Researcher: The target is a thioesterase, possibly a single domain of one. The site spans its N-terminal helix, a further helical stretch, part of a strand and several loops.

Target sequence: MTRMIQLALATTRPRRAVPGRGVLDPSVTQMRVRIGDLDFYRHVNNGVYLQMMDVARSNFLADLGAFALLNERGWYPVVASSTMSYRRSLTLGQRFEITTRLLGWDPRCAYLEQVFTRGGQHVARGVIAGRFLGRDGSRVPAPDVIDLMGTHEGPSPELPAEVQAWAEAVGVAHREQPAA

Starting 79-residue minibinder: STLREIARQEALRMYHFLREQAQNLKRERAIEQARLAAVSEEDEDEEDDIRDDLALLRSDLEIVYMYIPAFGALAEYLQ

Co-folded model of the target and the binder:
Amino acid sequence: MTRMIQLALATTRPRRAVPGRGVLDPSVTQMRVRIGDLDFYRHVNNGVYLQMMDVARSNFLADLGAFALLNERGWYPVVASSTMSYRRSLTLGQRFEITTRLLGWDPRCAYLEQVFTRGGQHVARGVIAGRFLGRDGSRVPAPDVIDLMGTHEGPSPELPAEVQAWAEAVGVAHREQPAA
Amino acid sequence: STLREIARQEALRMYHFLREQAQNLKRERAIEQARLAAVSEEDEDEEDDIRDDLALLRSDLEIVYMYIPAFGALAEYLQ
């Protein structure tokens, strides 16, 4: 798949970091629809949006200068869960943007919103519950990764209510111990 | 049946669409190859961008060449 090659390029030769970029700042990835993205009806396959989102999250990390920091510690990102809503189709040759934004985190996951737009019009929206693992497969708490980026102090922003509800429903959210 | 003929027509439309895209991709590759030949040896960022585009174009052409005969065969099967 062409997007697999694009992802490999984005991770092995990440784009230049953006000076002053913080973890809550949005990252924009520009793309165009390629022939390999299309289904039988010549629209972008619904699953290919997830592949495009992988590339955009790699650029989000690149903009923060995060690959060197993560590689030094042997930490790498994985997706624990994702949800997508599709509003408009994309067709061959159309140019569009994916805006990736960190919504917040809990002790287990970082939650990223990824919005697809074309010419200012909404195309699709996804939410990713991401985690980080070490080389031995152990989980790295999301706050430790945020602290590593070094650009944010204080607690996570409040997650949108629908994101929190989704994360609980799919079982990725951190479960707080109830008071006795 | 009517559904079989509809499916055959869609397979033919896809076959012809892919053949057209092969020609478009070949033209785009030629443009990028000319850009690569003209890029300054000092501009490593521009050279890398062009080589990345060529790698994606190569993948696009491989996909198209794989699917052209597949849709041709599907249209034949549905006759």

Modeller: All structures and binding effects here are computed predictions, not laboratory measurements. Mutations are always in the binder, which meets the target with two helices.

Researcher: Is L25M+D60N an improvement or a regression over the start?

Modeller: A large predicted regression. Binder L25 grazes target I35, while binder D60 hydrogen-bonds to target T2 and forms a salt bridge with target R34. The variant has no reliable pose. Losing the charge may matter, but the mutations cannot be judged separately.

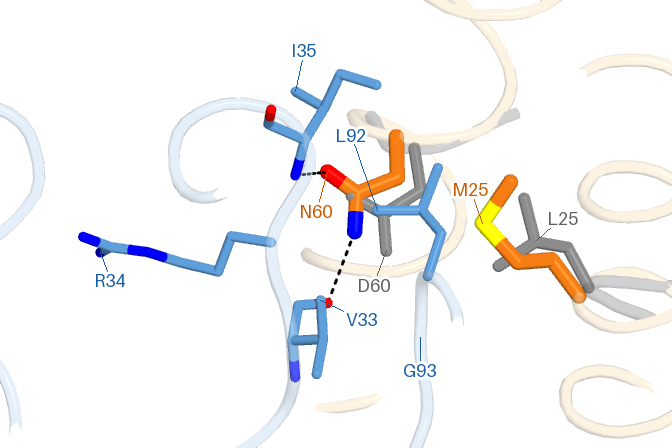
L25M+D60N near target R34, I35 and L92, with the old binder overlaid on the new pose, old side chains gray, new ones orange and target residues blue. Throughout, dashed lines are the polar contacts of just the one model drawn; a bond that most other predictions lack is treated as absent in the text.

Researcher: Rate L25F+D60E: helps, hurts, or neutral?

Modeller: It hurts predicted binding badly. Glutamate keeps the charge but reaches farther, and phenylalanine adds bulk where leucine brushed target I35. Either could spoil the fit, but the pose is too uncertain to tell.

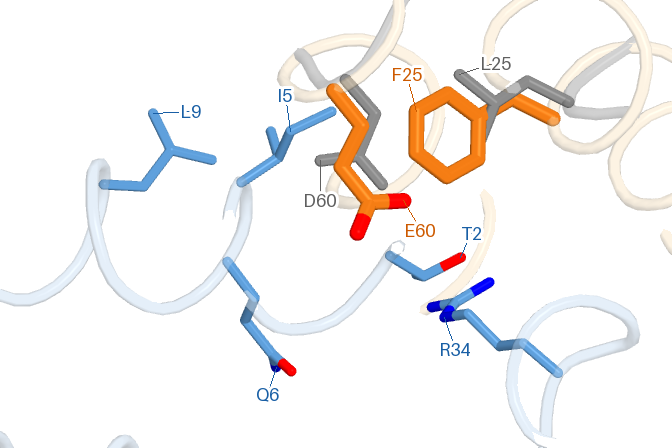
L25F+D60E near target T2, I5 and R34, with the old binder overlaid on the new pose.

Researcher: How would binding shift with L56G?

Modeller: It is predicted to weaken. Binder L56, on helix 2, nestles against target T2, I5, Q6 and R34. Glycine removes that side chain and tends to loosen helices, which may be why no dependable pose emerges.

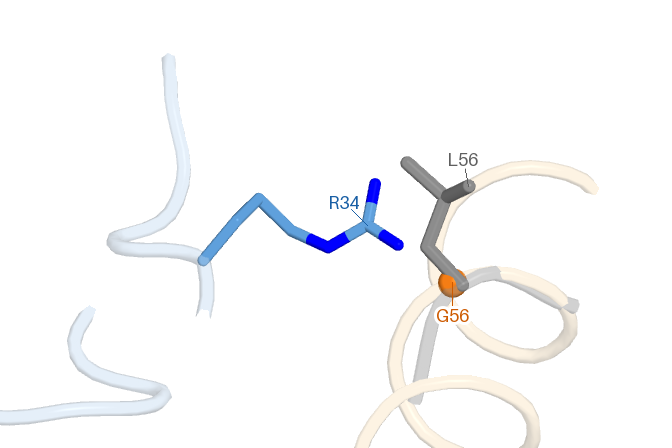
L56G near target R34, with the old binder superimposed on the new pose.

Researcher: Briefly: D52N+I63V and binding?

Modeller: Little predicted effect, so the start stays. Binder N52 still rests on target L9 but loses the salt bridge to target R13. Binder V63 only skims target T2 and G36, where isoleucine sat against G36. Both losses seem tolerable.

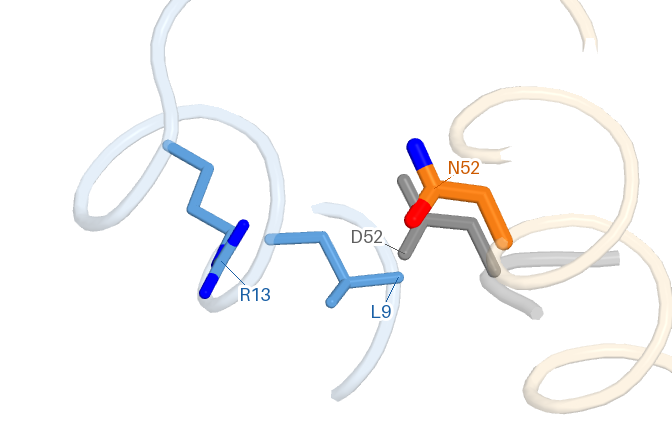
D52N with target L9 and R13.

Researcher: What is the expected affinity change for D60R+F71P?

Modeller: A large predicted decrease, with no trustworthy pose. Arginine reverses the charge that paired with target R34, while proline removes the ring lying on target F40 and can disrupt a helix. Either could be responsible.

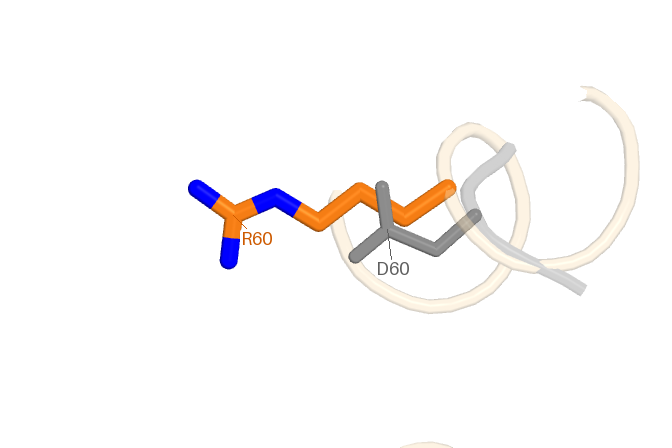
D60R, with the old binder overlaid on the new pose and no target residue near enough to draw.

Researcher: Suppose someone swaps in Q21R+D52Y. Is that an upgrade?

Modeller: No, a severe predicted downgrade. Binder Q21 contacts target I35 and L92, and binder D52 contacts target L9 and R13. Their replacements cannot be placed with confidence, so the cause stays open.

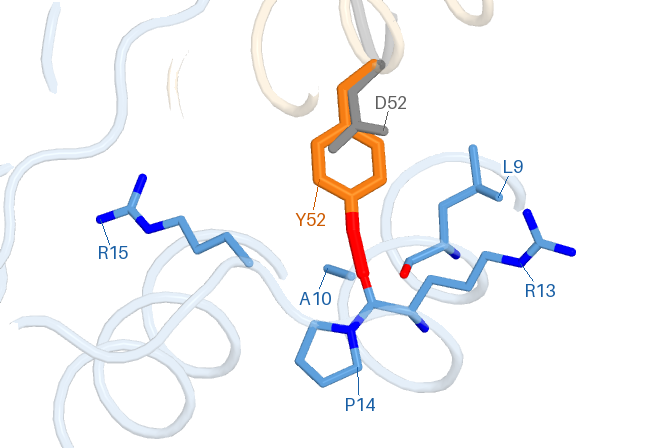
D52Y near target L9, R13 and R15, with the old binder superimposed on the new pose.

Researcher: Is D53E an improvement or a regression?

Modeller: A predicted improvement, making this the best design so far. Binder D53, on helix 2, has no lasting target contact, whereas E53 forms salt bridges with target R32 and R34. The extra methylene probably brings the carboxylate within reach.

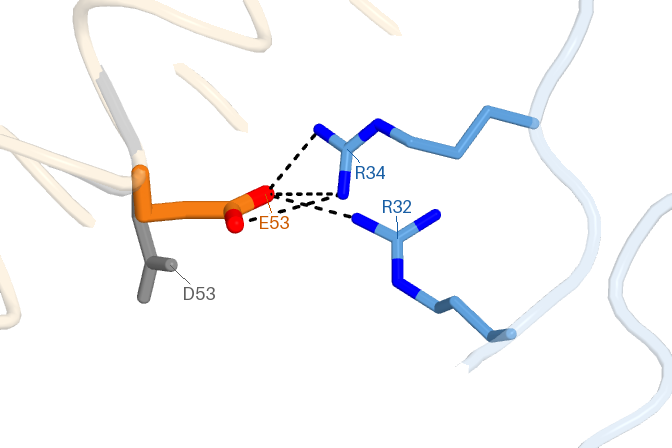
D53E with target R32 and R34.

Researcher: With E53 in place, does L57W help, hurt, or do neither?

Modeller: It hurts in the prediction. Binder L57 lightly touches target R32 and R34. Tryptophan settles against R32, but binder E53 loses its bridge to that arginine and binder D48 its packing against target R13. These losses apparently outweigh a new salt bridge from binder E10 to target R42.

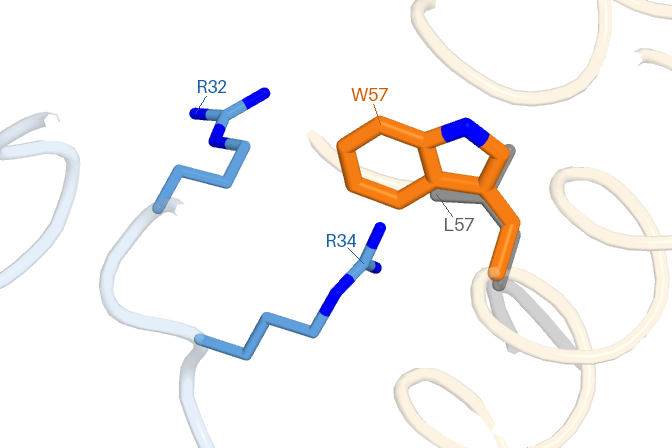
L57W with target R32 and R34.

Researcher: How would binding shift with M14N?

Modeller: It is predicted to strengthen greatly, so N14 joins E53 in the best design so far. On helix 1, methionine lies against target F40, whereas asparagine hydrogen-bonds to that residue's backbone and to target R42. Binder E10 also gains packing with target Y41 and a salt bridge to R42. A short amide seems well matched to this loop's polar groups.

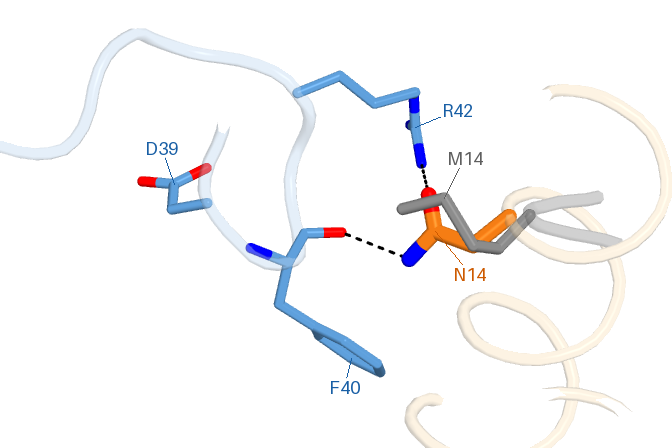
M14N with target D39, F40 and R42.

Researcher: Briefly: L56Q and binding?

Modeller: It sharply impairs predicted binding. Glutamine keeps leucine's contact with target R34 but gives up target T2, I5 and Q6, and binder S59 and D60 lose their hydrogen bonds to T2. Together with the glycine variant, this suggests that a hydrophobic side chain here secures the target's N-terminal helix.

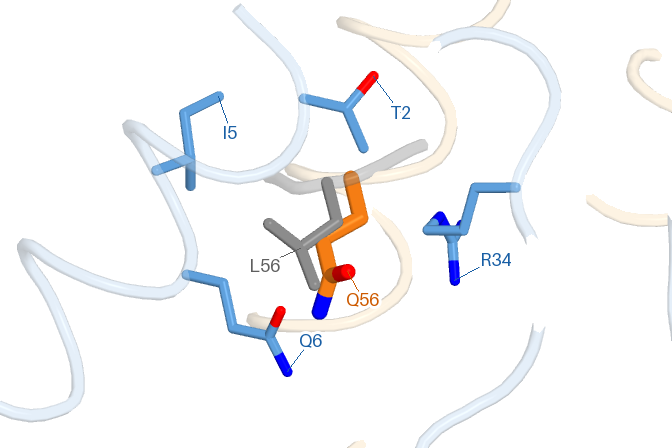
L56Q with target T2, I5, Q6 and R34.

Researcher: What is the expected affinity change for L18Y+D48R?

Modeller: A predicted increase, and both carry forward into the best design so far. Binder Y18 keeps leucine's contact with target I35 and adds target L38. Binder R48 trades aspartate's salt bridge with target R13 for hydrogen bonds to the target backbone at R13 and P14, lying along target R13 and R15. Target I35 also gains binder I63 as a partner while losing binder F17 and D60. Neither mutation can be credited alone.

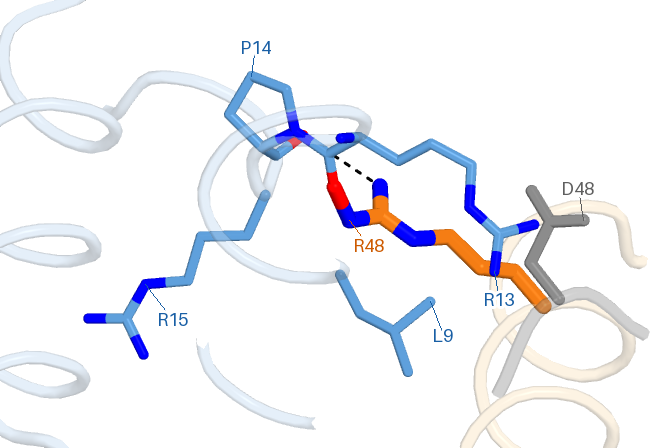
D48R with target L9, R13, P14 and R15.

Researcher: Suppose someone now swaps in N14M. Is that an upgrade?

Modeller: No, a predicted downgrade. Methionine only brushes target F40 and R42, without asparagine's hydrogen bonds, and binder E10 lets go of target F40, Y41 and R42. Binder F17 and D60 regain target I35, apparently without making up the loss.

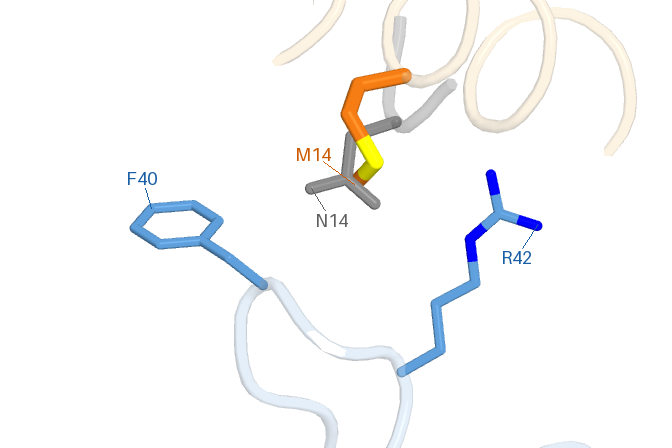
N14M with target F40 and R42.

Researcher: Is F17D an improvement or a regression over the best design so far?

Modeller: A large predicted regression. Binder F17, on helix 1, sits against target L38, R42 and L92. Aspartate forms a salt bridge with R42 but abandons the leucines, and binder E10 loses its loop contacts. A charge pair seems a poor substitute for that hydrophobic cover.

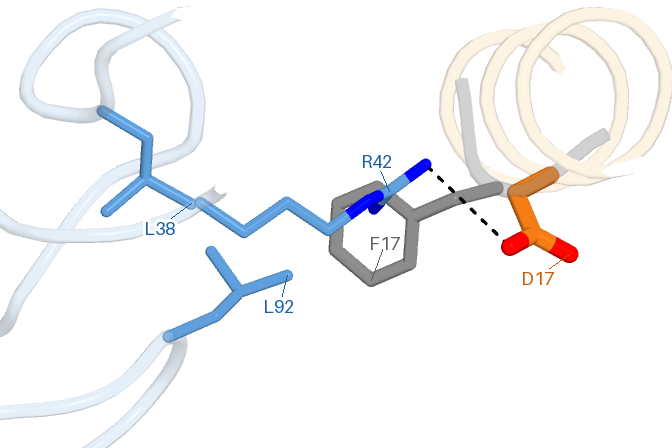
F17D with target L38, R42 and L92.

Researcher: Rate N14E: helps, hurts, or neutral?

Modeller: It hurts modelled binding. Glutamate replaces asparagine's hydrogen bonds with a salt bridge to target R42, and binder E10 again disengages. Like methionine, it lacks a side-chain donor for a backbone carbonyl, which may explain why both trail asparagine beside target F40.

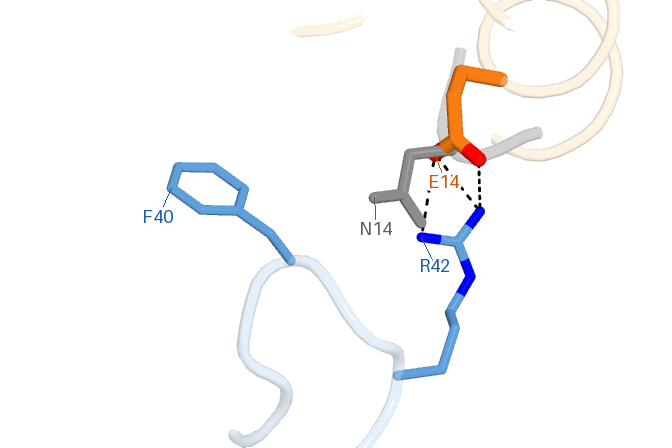
N14E with target F40 and R42.

Researcher: How would binding shift with D60W?

Modeller: It is predicted to weaken drastically, leaving no reliable pose. A bulky, neutral ring is unlikely to reproduce aspartate's links to target T2 and R34. This variant isolates binder position 60, and suggests that losing D60 could also have contributed to the earlier paired results.

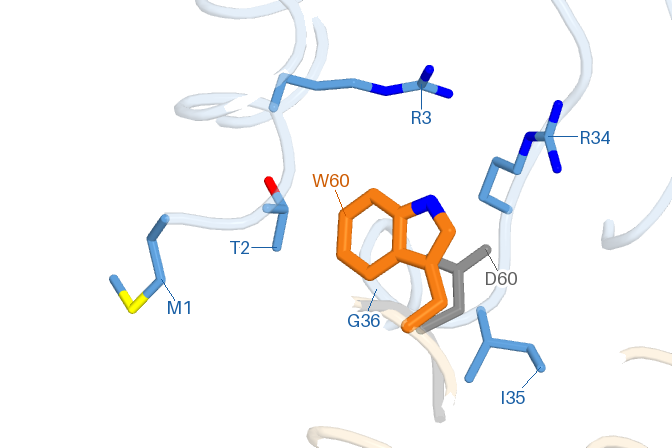
D60W near target T2, R34 and I35, with the old binder overlaid on the new pose.

Researcher: Briefly: F71R and binding?

Modeller: It impairs predicted binding. Binder F71, late in helix 2, rests against target F40, which arginine hardly contacts. Binder E10 also loses its hold on that loop, so the aromatic pairing may steady this end of the interface.

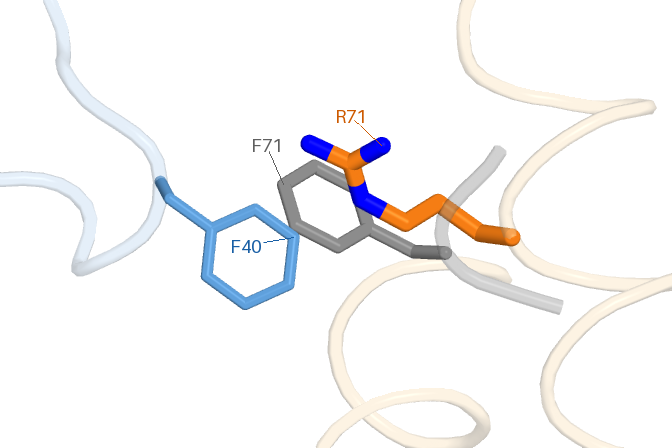
F71R with target F40.

Researcher: What is the expected affinity change for V64F?

Modeller: A large predicted decrease. Phenylalanine presses on target I35, which valine only grazes, but binder F17, Q21 and I63 lose contact with target L38, I35 and G36, respectively. The larger ring probably wedges the surfaces apart.

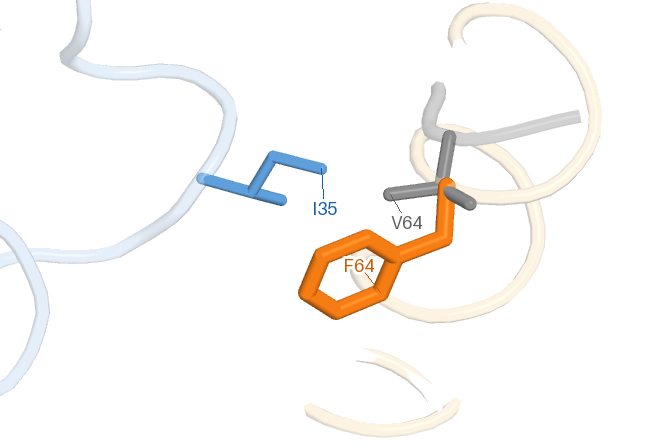
V64F with target I35.

Researcher: Which design comes out best overall?

Modeller: The one carrying M14N+L18Y+D48R+D53E. It is predicted to bind far better than the start, and its interface is modelled with confidence.

Its sequence: STLREIARQEALRNYHFYREQAQNLKRERAIEQARLAAVSEEDEDEERDIRDELALLRSDLEIVYMYIPAFGALAEYLQ

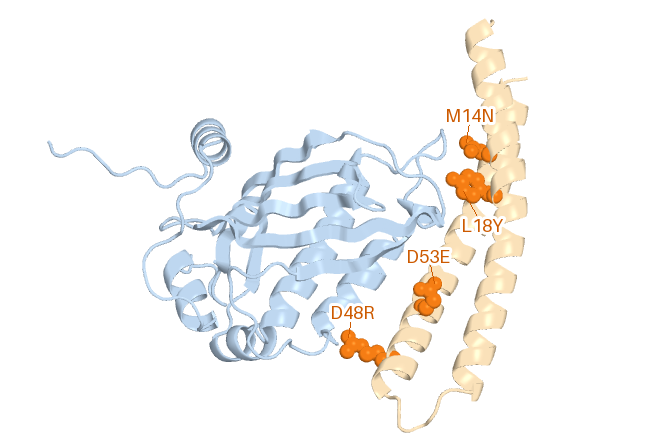
The final complex, with the target pale blue, the binder pale orange and the side chains that differ from the start as orange spheres.

Researcher: So what does this target want from a binder?

Modeller: The predictions favor hydrophobic anchors among polar side chains of suitable reach. On binder helix 1, that means asparagine at 14, alongside E10, for the target's F40–R42 loop, and phenylalanine at 17 over target L38 and L92. On helix 2, they favor glutamate at 53 for target R32 and R34, leucine at 56 against the target's N-terminal helix, aspartate at 60 for target T2 and R34, and phenylalanine at 71 on target F40. Binder Y18 and R48 are supported only as a pair.

They disfavor glycine or glutamine at binder position 56, charges at 14, 17 or 71, replacing D60, and large rings at 57 or 64, where a local gain in contact comes with losses elsewhere.